# Antibody substitutions at the helix and strand surface of a BrnT toxin

A leucine on a short helix stood at the center of this site on a bacterial BrnT family toxin, surrounded by aromatic side chains from an antibody Fv. All structures and binding effects described here were predicted by computation, and none was measured.

Target sequence: MAQLAFLDKNRVILEDLEHSDDEKRYYCLGKIAEGVLTVRFTYRKKQIRIIGAGYWRKGKQIYERENKVH

Starting Fv: VH: QVQLVQSGAEVKKPGSSVKVSCKASGGTFGYHGIGWVRQAPGQGLEWVGSVFPSFGNTNYARKFQGRVTITADKSSNIAYMELTSLRFEDTAVYYCARIDPTVSQDPENTINYVMDVWGQGTTVTVSS VL: QSALTQPPSASGSPGQSVTISCTGTYNDDEDEPFVSWYQQHAGKVPKLMIFEDSKRPSGVPDRFSGSKSGNTASLTVSGLQAEDEADYYCSSADFLHLRFVFGGGTKLTVL

The predicted pose of the binder on its target:
Amino acid sequence: MAQLAFLDKNRVILEDLEHSDDEKRYYCLGKIAEGVLTVRFTYRKKQIRIIGAGYWRKGKQIYERENKVH
Amino acid sequence: QVQLVQSGAEVKKPGSSVKVSCKASGGTFGYHGIGWVRQAPGQGLEWVGSVFPSFGNTNYARKFQGRVTITADKSSNIAYMELTSLRFEDTAVYYCARIDPTVSQDPENTINYVMDVWGQGTTVTVSS
Amino acid sequence: QSALTQPPSASGSPGQSVTISCTGTYNDDEDEPFVSWYQQHAGKVPKLMIFEDSKRPSGVPDRFSGSKSGNTASLTVSGLQAEDEADYYCSSADFLHLRFVFGGGTKLTVL
């Protein structure tokens, strides 16, 4: 349920500068029941299209750092 | 099947507050949200605000910002909408509705919200 | 912000088709957010009829169909029946910001 990451009020959204050549891409780092999920997505005109999702160690570390979680 | 059961009708004076409840029956909120939508007599549907109880995420329509508070008690599966500084134009039926966050197949992997289950409504009358 | 404009009324005779429009106020001609449609009989609660522009929930007859072109969504009721007399509302949402908007509603009369 990758869409649930976006509902986390503490979510972290980052631009994916390495893959934003033609269309801007983003990561959403959001906590769901199973842990911190990293969701790759595009966003245009209030529509979110999910490209992929996974449990990414660096994404979890960024999420915890930005939310000051130990 | 989940049903939403709302608290009973209220008659309030101008300047007072009202707190309407919305209980999930036959299940829990889970990952679903609760939206609040009102309808004044003879008028259309108007979104007031929403909460996602499991995520603690809320938002309110700009018109109600500062007068409305939407909360939820996950343990009891009850959501609440409190509207303060009541005016005559706040007379309306107040609905709660379950928000299902879905992902489309066409266009693929596109996120959407729908209000798929509605409570019976709570009539709030503001009169002197 | 976004607004959804509907005609205040529509009418048709039994067996005919009626189309109700819902026009958004987005800039540019890019894709619009998904539109949902709700039916509300007098004195009753709203019921979801169409979501994701064109999809029907289980139990909604296929004579209710939805489409969208540009910033205009349409609900078409074919084979019009007396029980279709109701108010119809379009709605869209901003998923990222947890916002919803409803159109002003269309009163459908079956003549």

Numbering runs sequentially along each chain. Antibody residues are marked heavy or light, and all others belong to the target.

That leucine, L7, touched heavy F52, F55 and Y113. Nearby, heavy N109 and I111 paired with the strand backbone at I50 and I48, while the light chain approached K45 and K46. Each step modified the parent sequence, meaning the best design up to that point.

## Step 1: heavy Y31R and N109T, light L98E

Heavy Y31 lay against M1 and L4, heavy N109 held I50, and light L98 grazed L7. Predicted affinity fell sharply. The variant could not be placed reliably, so its contacts offered no explanation.

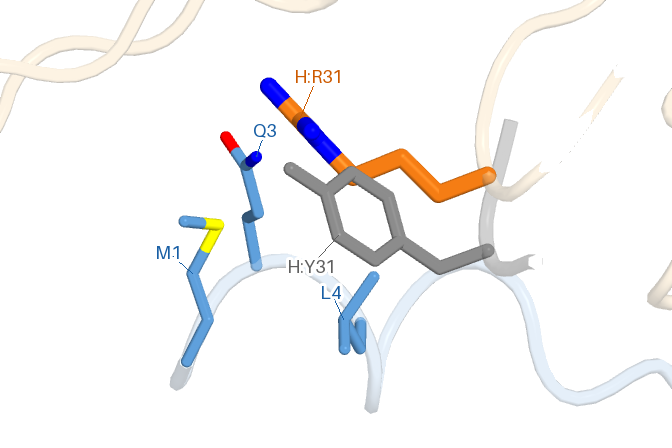
Heavy Y31R is shown near M1, Q3 and L4, with the old side chain gray, the new one orange and target residues blue. Dashes in these pictures mark polar contacts in a single prediction; the text counts only contacts that most of the models share.

## Step 2: heavy Y31E and F55Y, light D94L

Heavy Y31 covered M1 and L4, heavy F55 spanned L4, L7 and D8, and light D94 touched K46. The combination underperformed in silico. Heavy Y55 kept its helix partners, but heavy E31 lost M1, light L94 scarcely reached K46, and heavy P101 released Q3 and L7. Thinner helix coverage may have contributed.

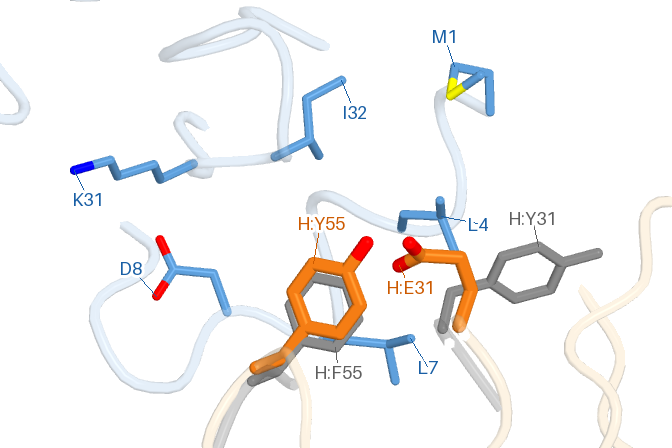
Heavy F55Y and Y31E appear with target M1, L4, L7 and D8.

## Step 3: heavy I111V, light E30D and L96K

Heavy I111 nestled among Q3, F6, I48 and I50, light E30 brushed K45, and light L96 met R11, Y43 and I48. These substitutions were computed to be unfavorable. No dependable binding geometry emerged, though shortening one hydrophobic side chain and charging another plausibly weakened packing around I48.

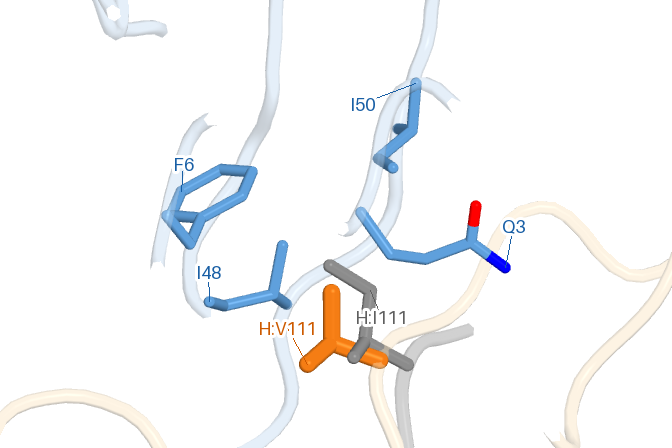
Heavy I111V is drawn among target Q3, F6, I48 and I50.

## Step 4: heavy F55W, light D94T

Heavy F55, in CDR-H2, rested on L4, L7 and D8, and light D94, in CDR-L3, on K46. Predicted affinity dropped. The modelled complex was uncertain, leaving excess ring bulk or the lost charge beside K46 as conjectures.

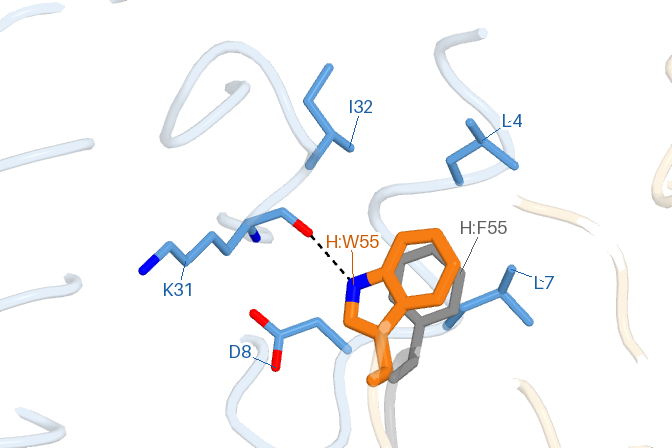
Heavy F55W appears beside target L4, L7 and D8.

## Step 5: heavy F55L, light L96F

Heavy F55 covered the helix around L7, while light L96 contacted R11, Y43 and I48. The pair underperformed the parent sequence in silico. Without a trustworthy complex, the effects of removing one ring and adding another remained unexplained.

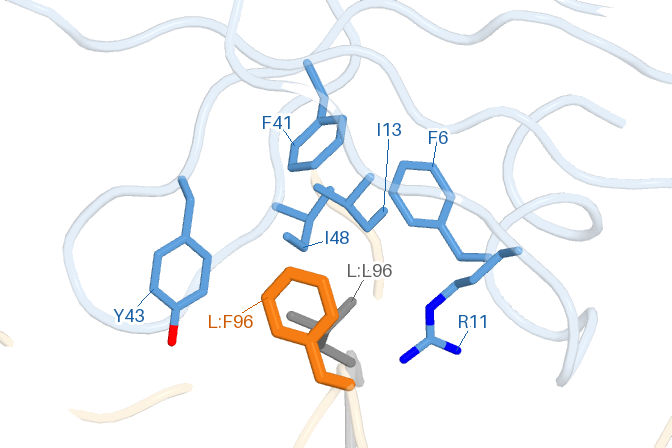
Light L96F is shown with target F6, R11, Y43 and I48.

## Step 6: light N27D and D94K

Light N27 had no stable target partner, and light D94 leaned on K46. The result was computed to be unfavorable. Neither new residue held a steady contact, and light L96 exchanged Y43 for F6. Losing the acid beside K46 was a plausible cost, shared with the earlier leucine and threonine variants.

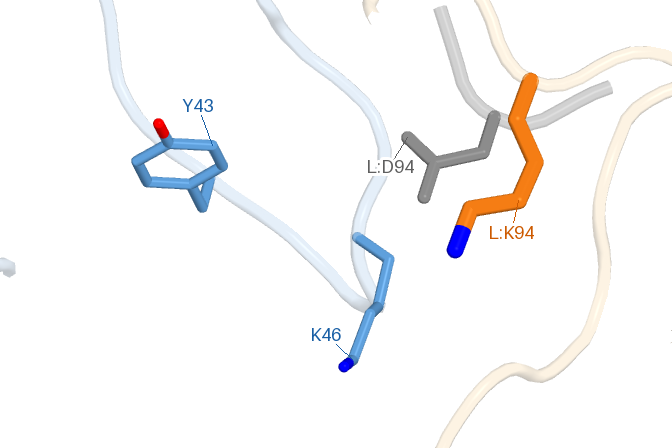
Light D94K appears near target Y43 and K46.

## Step 7: heavy F52I and G56K

In CDR-H2, heavy F52 pressed against L7 and heavy G56 just reached K9. Predicted affinity fell, leaving the starting design as the parent sequence. No reliable arrangement was found, but losing a ring at L7 or placing positive charge near K9 could have hurt.

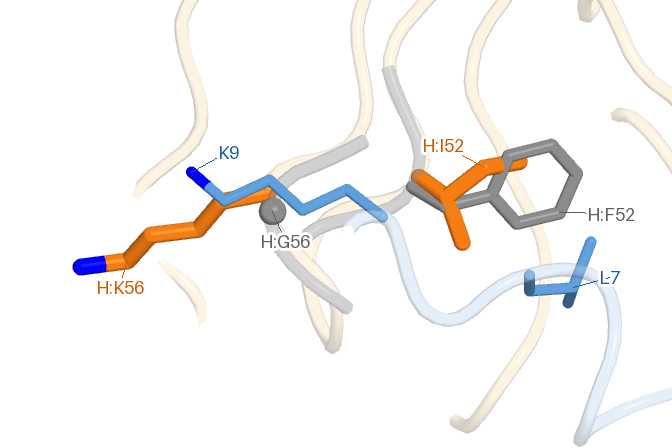
Heavy F52I and G56K are drawn with target L7 and K9.

## Step 8: heavy Y31R and G56S

Heavy Y31 contacted M1 and L4, while heavy G56 skimmed K9. This variant outperformed in silico and became the parent sequence. Heavy R31 retained only L4, and heavy S56 settled against K9. Elsewhere, heavy I111 and light F34 gained backbone hydrogen bonds to Q47, and light E30 formed a salt bridge with R44. These additions may have outweighed heavy P101 releasing Q3 and L7.

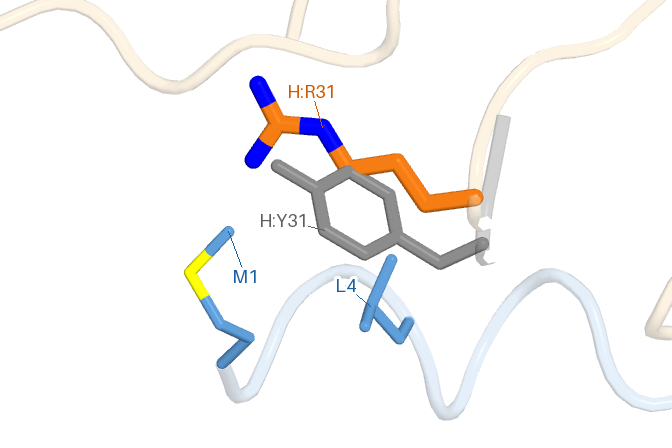
Heavy Y31R appears beside target M1 and L4.

## Step 9: heavy R31Y, F52W and T110I

Heavy R31 touched L4, heavy F52 touched L7, and heavy T110, in CDR-H3, touched Q47. Predicted affinity rose, and all three substitutions were carried forward. Heavy Y31 and W52 kept the same partners, while heavy I110 reached R49 as well as Q47. Heavy P101 regained its bond to Q3, although light-chain salt bridges to R44 and K45 disappeared. Broader nonpolar packing probably helped, but no substitution was isolated.

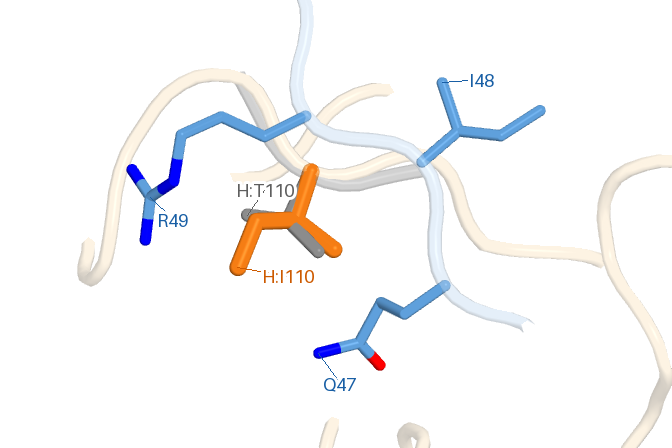
Heavy T110I is shown along target Q47, I48 and R49.

## Step 10: heavy S54G, S56D and T102K

Heavy S54 lacked a steady contact, and heavy S56 and T102 only brushed K9 and Q3, respectively. Predicted affinity was essentially unchanged, so the parent sequence stayed. Heavy D56 lay against K9, heavy G54 and K102 remained peripheral, and light D28 formed a salt bridge with K45. Heavy Y113 lost L7, perhaps offsetting those gains.

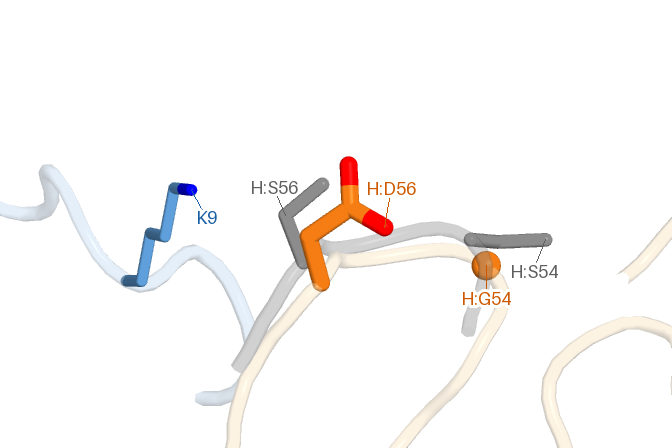
Heavy S56D and S54G appear with target K9.

## Step 11: heavy W52L and Y113S, light F34Y

Heavy W52 and Y113 both bore on L7, and the backbone of light F34 bonded to Q47. The set was computed to be strongly unfavorable. Its placement was unresolved, but stripping aromatic rings from around L7 seemed the likeliest cause.

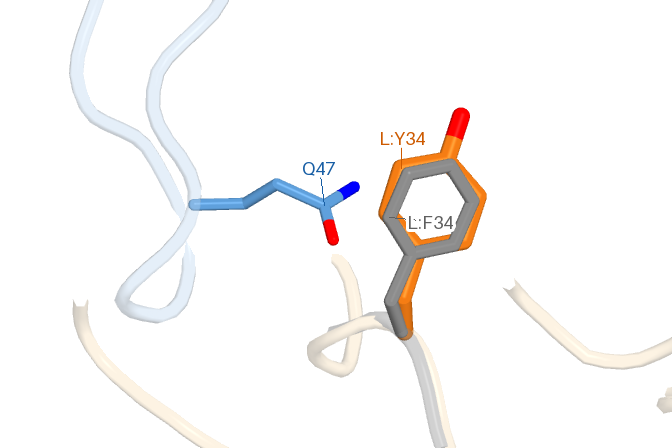
Light F34Y is shown near target Q47, with the variant overlaid on the earlier design's pose.

## Step 12: heavy Y31D and F55M, light P33L

Heavy Y31 met L4, heavy F55 covered L4, L7 and D8, and light P33 rested against K46. Predicted affinity fell steeply. No credible complex resulted, so reduced aromatic cover on the helix and a loosened CDR-L1 were only possibilities.

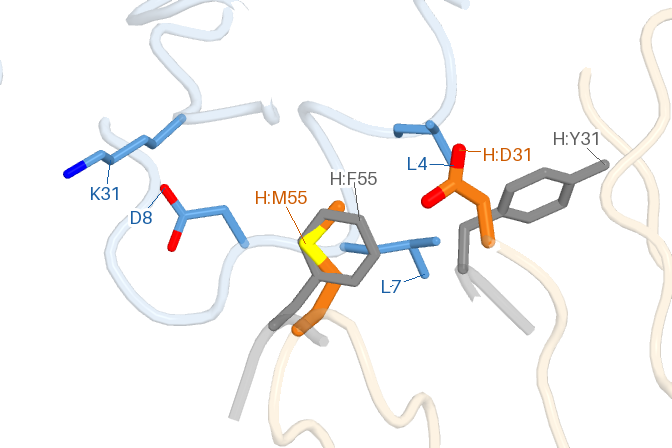
Heavy F55M and Y31D are drawn with target L4, L7 and D8.

## Step 13: light D29E, D31E and P33E

Within CDR-L1, light D29 had no lasting partner, light D31 grazed K45, and light P33 contacted K46. The variant underperformed badly in silico. Light E29 stayed unengaged, light E33 touched K46, and light E31 and E30 formed salt bridges with K46 and K45, respectively. However, hydrogen bonds to Q47 and Y43 vanished, as did the contact between heavy Y113 and L7. Proline's restraint on the loop may have mattered more than added charge pairs.

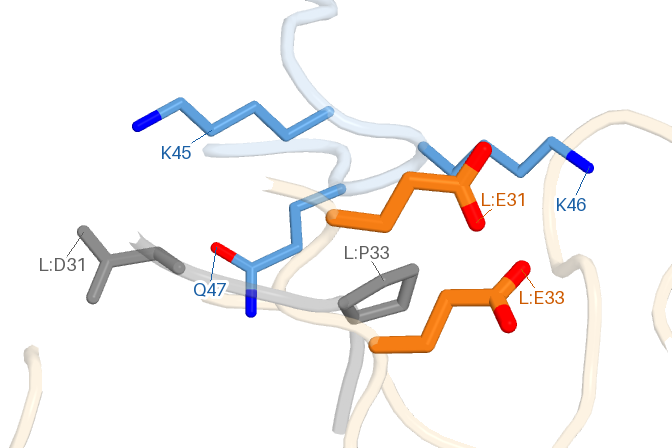
Light P33E and D31E appear beside target K45, K46 and Q47.

## Step 14: heavy W52F and T102K, light P33A

Heavy W52 sat on L7, heavy T102 skimmed Q3, and light P33 sat on K46. A large fall in predicted affinity followed. Heavy F52 and K102 kept those partners, but light A33 only grazed K45 and Q47, and CDR-H2 lost packing at D8 and K9. The smaller ring, the missing proline or both could have been responsible.

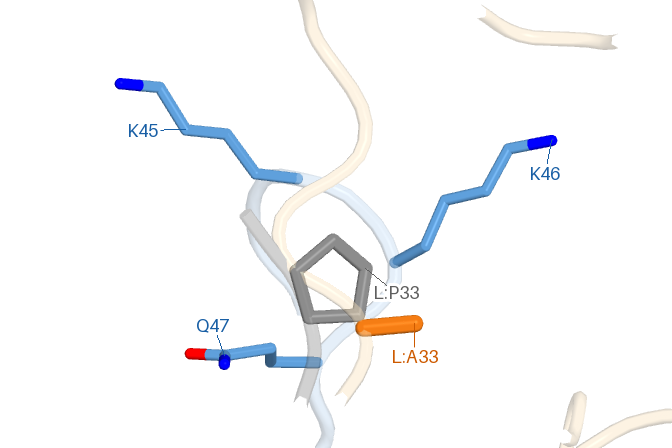
Light P33A is shown with target K45, K46 and Q47.

## Step 15: heavy S56D, light F95I and L96F

Heavy S56 lightly touched K9, light F95 paired with the K46 backbone, and light L96 lay among F6, I13, F41, Y43 and I48. The combination was computed to be favorable and was kept. Heavy D56 made a salt bridge and a backbone hydrogen bond with K9. Light I95 rested on I48, while light F96 contacted R11, I13 and I48 and preserved the backbone bond to R11. Charge pairing and repacking probably contributed, though context mattered: heavy S56D and light L96F had each appeared earlier without a net gain.

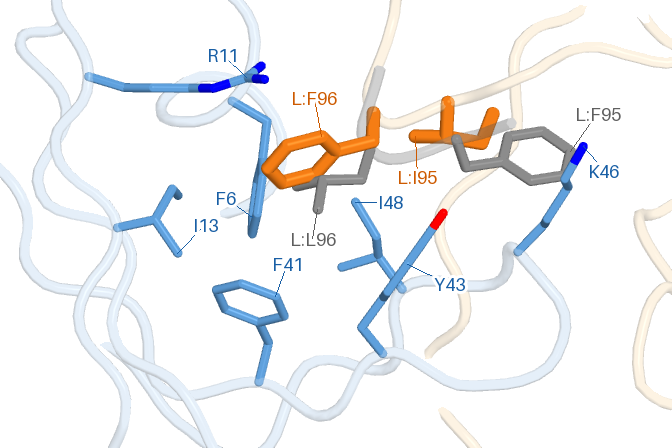
Light L96F and F95I appear with target R11, I13, K46 and I48.

## The resulting design: heavy F52W, G56D and T110I, light F95I and L96F

Step 15 gave the best design overall, with a confidently modelled interface and predicted affinity far above that of the start.

Final Fv: VH: QVQLVQSGAEVKKPGSSVKVSCKASGGTFGYHGIGWVRQAPGQGLEWVGSVWPSFDNTNYARKFQGRVTITADKSSNIAYMELTSLRFEDTAVYYCARIDPTVSQDPENIINYVMDVWGQGTTVTVSS VL: QSALTQPPSASGSPGQSVTISCTGTYNDDEDEPFVSWYQQHAGKVPKLMIFEDSKRPSGVPDRFSGSKSGNTASLTVSGLQAEDEADYYCSSADIFHLRFVFGGGTKLTVL

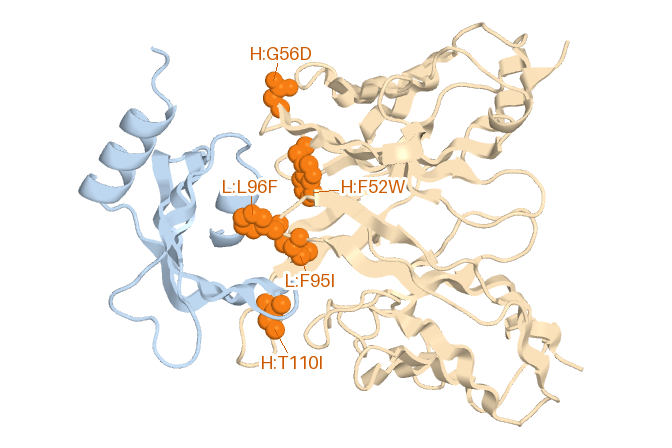
The whole complex shows the target in pale blue and the Fv in pale orange, with side chains that differ from the start as orange spheres.

## What the predictions favored

On the helix, the predictions favored aromatic cover for L4 and L7, supplied by tryptophan at heavy 52, phenylalanine at heavy 55 and tyrosine at heavy 113. Beside K9, they preferred a small polar or acidic residue at heavy 56. On the strands, they favored backbone pairing through heavy N109 and I111, with isoleucines at heavy 110, heavy 111 and light 95, and phenylalanine at light 96.

Every variant that replaced heavy F55, light P33 or light D94 lost predicted affinity. Aliphatic residues at heavy 52 and lysine at heavy 56 or light 96 also looked worth avoiding, and extra salt bridges did not ensure a computed gain. Because substitutions always came in groups, each of these preferences remained an inference.